The target is a glycoside hydrolase family 3 N-terminal domain-containing protein from a Rickettsiales endosymbiont of Peranema trichophorum.

Target sequence: MIMVGFQGTSTDDQDVKKLLDDIKNGYVSGVILYKYNIESEQQVMKLTQAFKAAAAEAKVPIFIGIDQ

Starting minibinder sequence: HPSLKKIIAIVLEDFVETFLEALEKDKNIDELIEMFLDVVQAFAPALAKEHGDPELYEKFKEVFKKAADEGDKKALKELPKLIKKLIKKLKE

Predicted complex (target, then binder):
Amino acid sequence: MIMVGFQGTSTDDQDVKKLLDDIKNGYVSGVILYKYNIESEQQVMKLTQAFKAAAAEAKVPIFIGIDQ
Amino acid sequence: HPSLKKIIAIVLEDFVETFLEALEKDKNIDELIEMFLDVVQAFAPALAKEHGDPELYEKFKEVFKKAADEGDKKALKELPKLIKKLIKKLKE
Repeated sequence: MIMVGFQGTSTDDQDVKKLLDDIKNGYVSGVILYKYNIESEQQVMKLTQAFKAAAAEAKVPIFIGIDQ
Repeated sequence: HPSLKKIIAIVLEDFVETFLEALEKDKNIDELIEMFLDVVQAFAPALAKEHGDPELYEKFKEVFKKAADEGDKKALKELPKLIKKLIKKLKE
């Protein structure tokens, strides 16, 4: 399994929208957050919630990691 | 940075929860091992540096090696316990 990186910080960002679609289609089951994806606690909570909701549509778990 | 510690804790708590659910449902163990090692290795250097706990960091490395070399489901069950201990330290 491959942990996928992405650009952006918000569900309004195009790369995030594309990632959410890939998760909903079951193409992605692991995501890594890099420093450039992180702005605040609330922002990360919103992102992870969106990723989990997309994974629920695909009926697969989504693993979310963070890279230092 | 305190906010970075809290963000790491949020992500680790979710990861541990997801990992335990996958392990319980007997998902592909080899895939779970590789993903778990990738994620935890990304956390381990920063956490060891920030908290100054080299013994905990070495325990992670030993369990990673055992899990990777043997692919044993028992070894994987040890990693979530170590991560929860690390999360507690982050919240202190």

All structures and outcomes described here are computed predictions, plausible but not confirmed by measurement.

Phe15Asn and Leu32Pro, made in the starting binder, are predicted to boost binding greatly. In helix 1, Asn15 keeps the old contact with target Phe63 and adds a hydrogen bond to the backbone of target Ile64. In helix 2, Pro32 also stays against target Phe63 while reaching Pro61. The salt bridge to target Lys52 from binder Asp14 is lost, and one from Glu21 appears. An amide suits the exposed backbone of a strand, which may explain the gain, but neither mutation is tested alone. Both are carried forward.

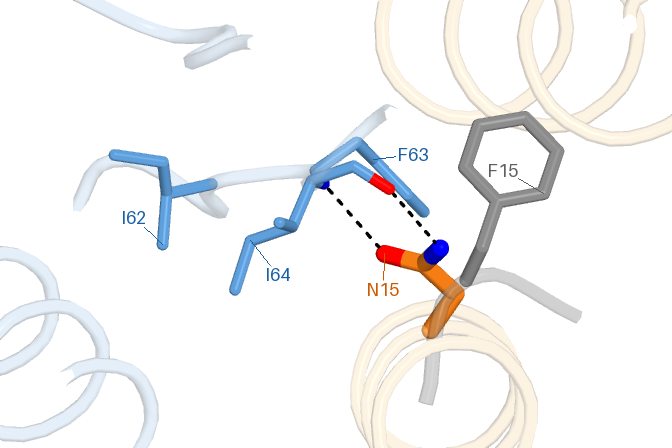
Phe15Asn beside target Ile62, Phe63 and Ile64, with the old side chain in gray, the new one in orange and target residues in blue. Dashes in these pictures mark polar contacts in a single prediction; a bond that most other predictions lack is treated as absent in the text.

With Lys5Ile and Glu17Asp added, predicted affinity rises again. Binder position 5 has no lasting target contact in either form, and the shorter Asp17 gives up a salt bridge to target Lys52. Elsewhere, binder Pro2 gains target Glu39 while binder Ile8 leaves target Ile66. These contacts do not explain the improvement. The variant becomes the best design so far.

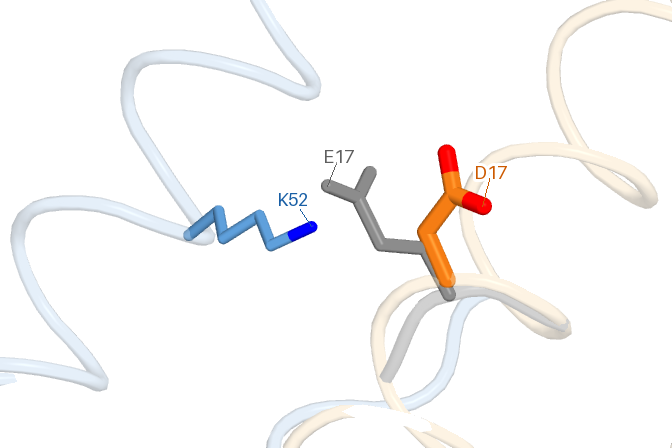
Glu17Asp next to target Lys52.

The variant with Phe19Val, Ala22Ile, Phe36Asn and Val39Leu ranks far worse than the best design so far and is dropped. It cannot be placed reliably on the target, so its contacts are unknown. Both replaced phenylalanines lay against target Phe63, and losing that aromatic cluster is one possible cause.

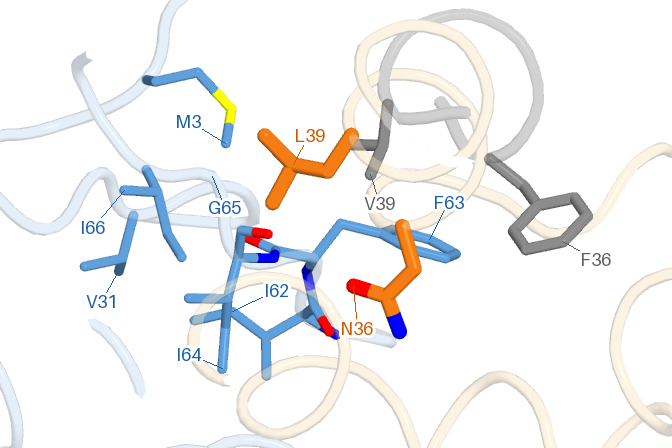
Val39Leu and Phe36Asn, overlaid on the earlier design's pose, near target Met3, Val31 and Ile62 to Ile66.

Combining Pro2Asn, Ile7Met, Asn15Tyr and Asp38Ile makes predicted affinity fall sharply. No dependable binding arrangement emerges. Previously, binder Pro2 and Ile7 covered the target patch between Ile38 and Val44, and binder Asp38 met target Met1. Tyrosine probably cannot reproduce the hydrogen bond from Asn15 to the target strand, though any of the mutations could contribute.

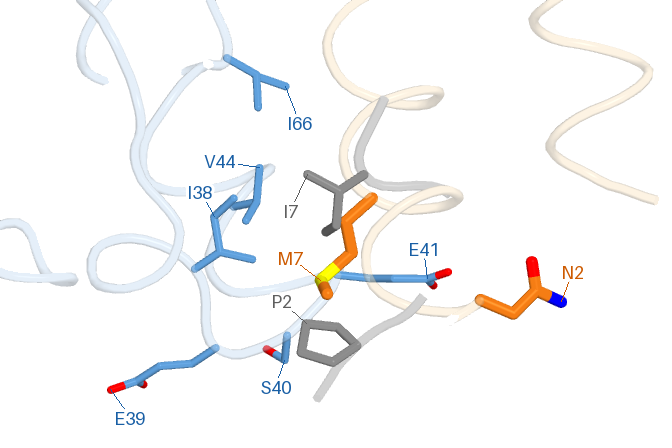
Ile7Met and Pro2Asn with target Ile38 to Glu41, Val44 and Ile66.

Pro2Ile, Val11Ile, Asp14Ala and Phe43Ala together score below the best design so far. Binder Ile2 remains by target Glu39, binder Ile11 retains target Ile64 and Ile66, and the backbone of Ala14 hydrogen-bonds to target Lys52. Ala43, however, loses the contacts that phenylalanine made with target Gly65 and Ile66. Uncovering this hydrophobic stretch may outweigh any gains.

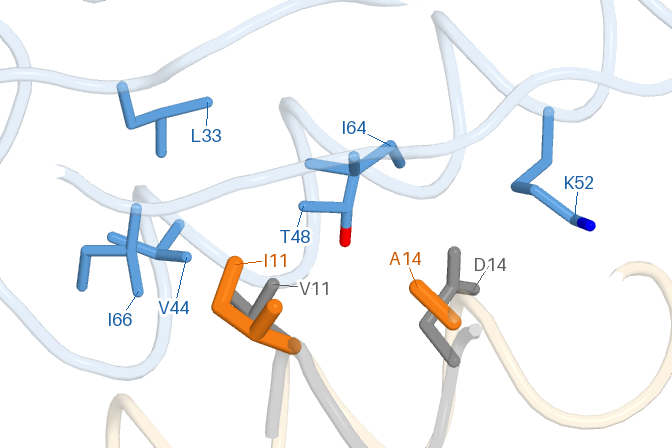
Val11Ile and Asp14Ala among target residues including Thr48, Lys52, Ile64 and Ile66.

Asp14Glu, Glu31Asp, Met35Leu and Phe43Tyr are predicted to diminish binding greatly. This is despite a salt bridge from Glu14 to target Lys52 and a hydrogen bond from Tyr43 to the backbone of target Ile66. Binder positions 31 and 35 both lose touch with target Ser29. Polar groups must shed water to pair up, so the new bonds may bring little, but the contacts leave the size of the drop unexplained.

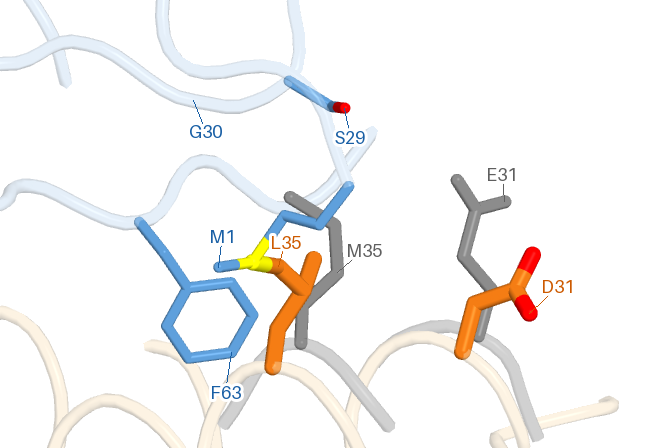
Met35Leu and Glu31Asp near target Met1, Ser29, Gly30 and Phe63.

Leu4Val with Phe43Met leaves predicted affinity about level, and neither is kept. Val4 loses only a glancing contact with target Gln68. Met43 gives up target Gly65 but still covers Ile66, suggesting that a sizeable nonpolar side chain can serve here without an aromatic ring.

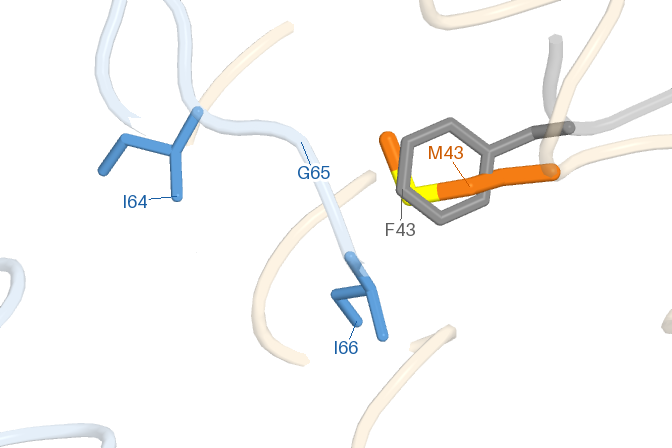
Phe43Met alongside target Ile64, Gly65 and Ile66.

A variant carrying Val11Ala, Ala22Ile, Phe36Glu and Asp38Ala scores far below the best design so far. Its position on the target is uncertain. Binder Val11 had rested against target Ile64 and Ile66, and binder Phe36 against target Phe63. Shrinking one and charging the other plausibly spoils the hydrophobic face that meets this strand.

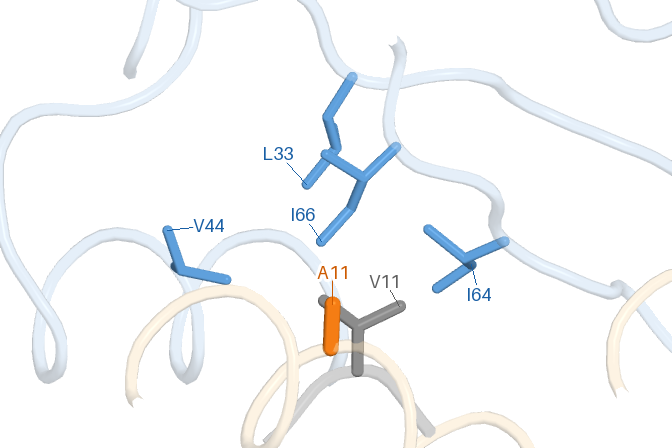
Val11Ala, superimposed on the earlier design's pose, with target Leu33, Val44, Ile64 and Ile66.

With Ser3Asn, Asp14Ala, Ala22Val and Asp26Ala, the binder ranks better and becomes the best design so far. Val22 sits against target Pro61, which alanine only grazed, and a backbone hydrogen bond from Ala14 to target Lys52 replaces the aspartate's marginal contacts. Asn3 just brushes target Glu41, while Ala26 makes no lasting contact. Closer nonpolar packing may help, though no mutation is isolated. Asp14Ala also appeared in an earlier variant that ranked worse, so it does not guarantee a gain.

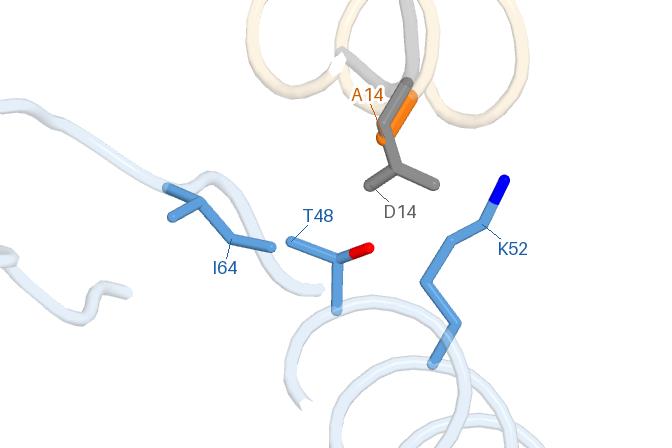
Asp14Ala facing target Thr48, Lys52 and Ile64.

Ile7Asp, Ala14Met, Asp17Glu and Pro32Tyr, made on this new background, send predicted affinity steeply down. Binder Ile7 spanned target Ile38, Glu41 and Val44, whereas Asp7 keeps only Val44. A carboxylate is probably a poor match for a partly hydrophobic patch that already holds an acid. Met14 reaches target Thr48 and Lys52, and Tyr32 retains target Pro61, without rescuing the variant.

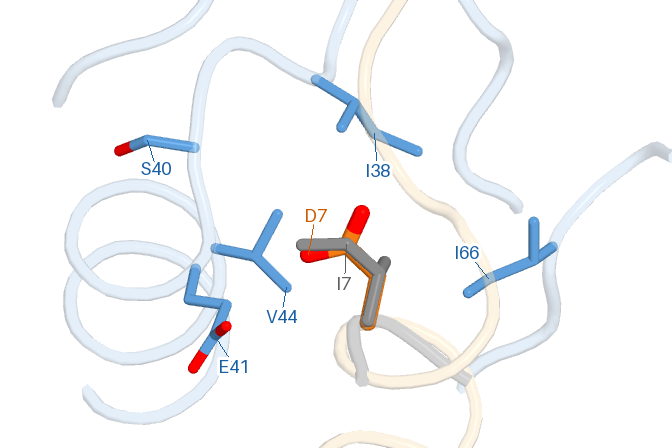
Ile7Asp amid target Ile38, Ser40, Glu41, Val44 and Ile66.

The pair Ala14Pro and Asp17Ala ranks far worse than the best design so far. The hydrogen bond from position 14 to target Lys52 disappears and the binder shifts, separating its Pro2, Val11 and Pro32 from target Ile38, Ile66 and Pro61, respectively. Proline lacks the backbone NH needed in mid-helix, so distortion of helix 1 is a likely cause.

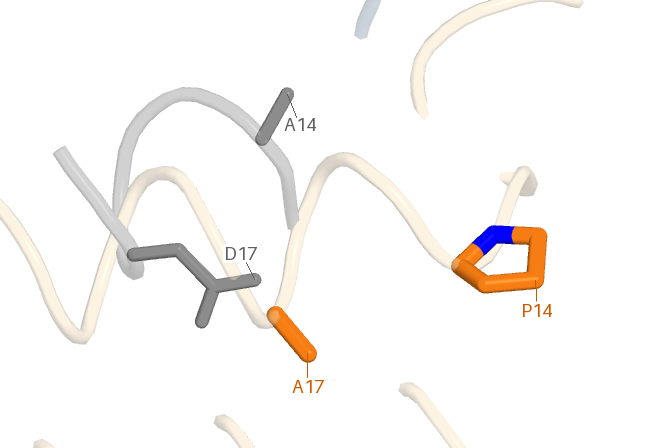
Ala14Pro and Asp17Ala, with the old binder overlaid on the new pose and no target residue near enough to draw.

Glu34Leu and Glu70Lys are predicted to diminish binding. Leu34 loses a faint contact with target Met1, and position 70, in binder helix 3, has no stable target contact before or after. Binder Thr18 even gains a hydrogen bond to the backbone of target Ile62, so the contacts offer no clear explanation.

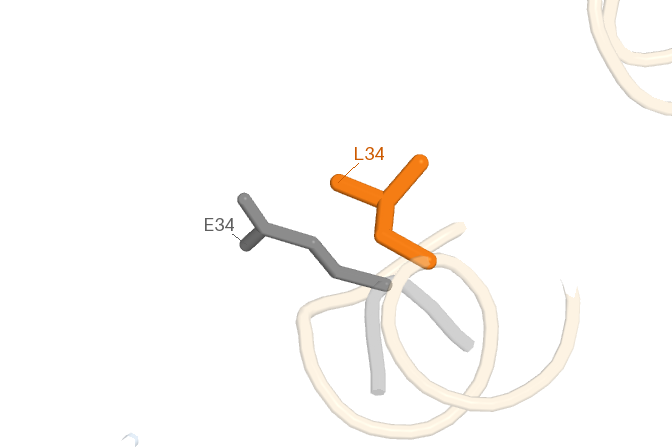
Glu34Leu, with no target residue close enough to show.

With Glu34Ile and Asp38Phe, the variant scores far below the best design so far. Both acids lightly touched target Met1, and neither replacement engages the target. Binder Phe43 also loses target Ile66, although binder Ile8 gains it. The added hydrophobic side chains may alter how helix 2 sits.

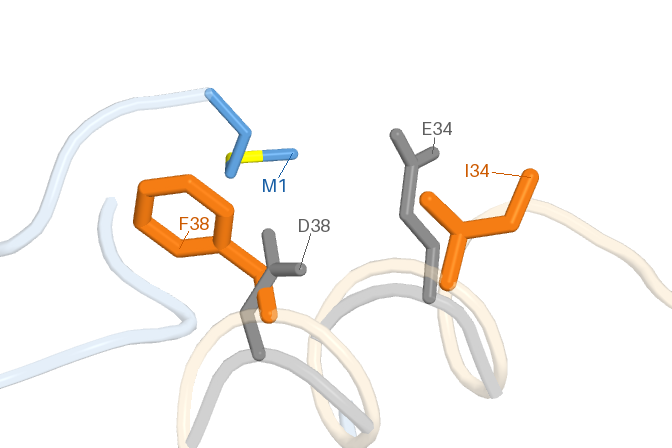
Asp38Phe and Glu34Ile near target Met1.

Ile10Arg and Pro32Val bring a large fall in predicted affinity. Arg10 keeps the contacts with target Glu41 and Met45 and adds a salt bridge to the former, while Val32 loses target Pro61. The lost proline contact or the cost of partly burying a charge could be responsible.

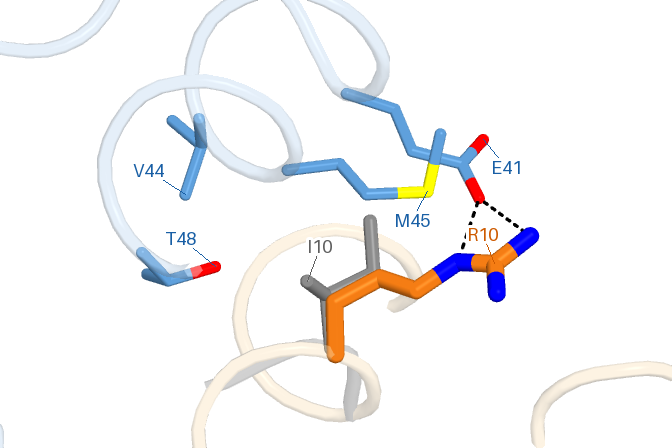
Ile10Arg opposite target Glu41, Val44, Met45 and Thr48.

The combination of Pro2Leu, Val11Tyr, Met35Phe and Phe43Val ranks much worse than the best design so far. It yields no trustworthy complex. All the replaced residues were at the interface, meeting target Met1, Ile38, Phe63, Ile64 and Ile66 between them. Tyrosine may be too bulky for the space that Val11 filled, and Val43 too short to reach target Ile66.

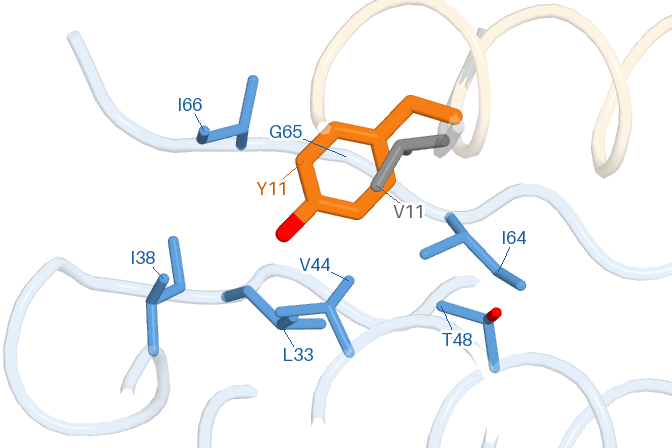
Val11Tyr among target residues including Leu33, Val44, Ile64 and Ile66.

Lys6Arg, Ile7Lys, Ala14Arg and Phe43Tyr are predicted to diminish binding severely. The binding mode is too uncertain to read new contacts from. Lys7 puts a charge where isoleucine met target Ile38 and Val44, echoing Ile7Asp, and Phe43Tyr recurs from another poorly ranked variant. Either may contribute.

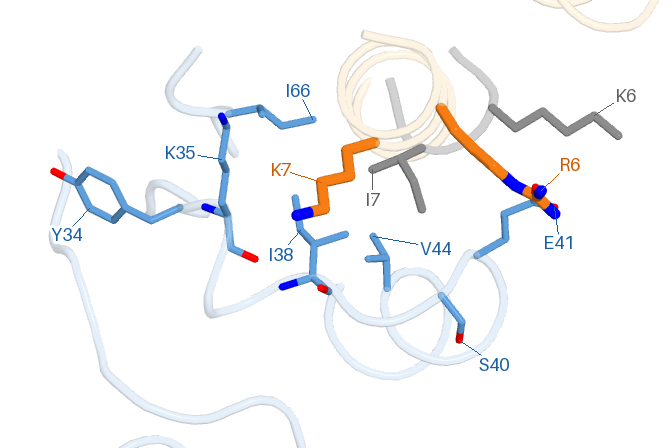
Ile7Lys and Lys6Arg, placed on the earlier design's pose, with target residues including Ile38, Ser40, Glu41 and Val44.

The best design overall carries Ser3Asn, Lys5Ile, Asp14Ala, Phe15Asn, Glu17Asp, Ala22Val, Asp26Ala and Leu32Pro. It ranks far better than the starting binder, and its interface is predicted with confidence.

Final sequence: HPNLIKIIAIVLEANVDTFLEVLEKAKNIDEPIEMFLDVVQAFAPALAKEHGDPELYEKFKEVFKKAADEGDKKALKELPKLIKKLIKKLKE

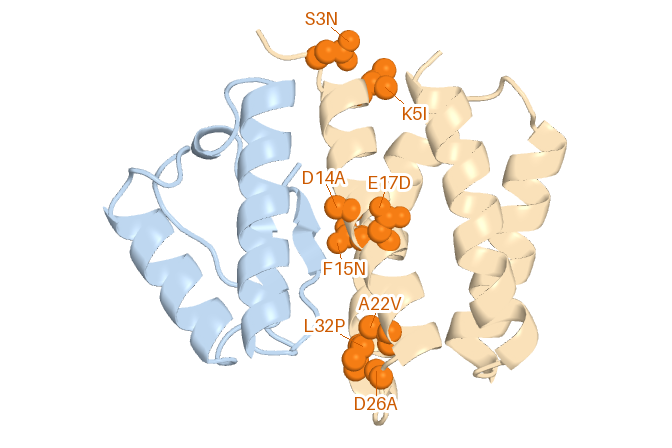
The whole final complex, with the target in pale blue, the binder in pale orange and side chains that differ from the start as orange spheres.

The predictions favor a mostly hydrophobic binder face along target Pro61 to Ile66, with a small amide, binder Asn15, hydrogen-bonding to the strand's backbone. Around it, binder Thr18, Val22 and Pro32 offer compact side chains to target Pro61, and binder Met35 and Phe36 offer larger ones to target Phe63. Binder position 11 suits a branched nonpolar residue such as valine against target Ile64 and Ile66, and position 43 suits phenylalanine or methionine. Binder Ile7 and Ile10 cover the neighboring target patch of Ile38, Glu41, Val44 and Met45, flanked by binder Pro2 and Lys6. Alanine suffices at position 14, where the backbone engages target Lys52.

Since the mutations come in groups, these preferences are inferences. In the binder, the predictions disfavor charge at positions 7, 10 and 36, large size changes at 11, small residues or tyrosine at 43, proline in the middle of helix 1, and hydrophobic replacements for Glu34 and Asp38. They favor preserving the nonpolar fit over adding salt bridges to target Lys52 or Glu41, which give no reliable gain.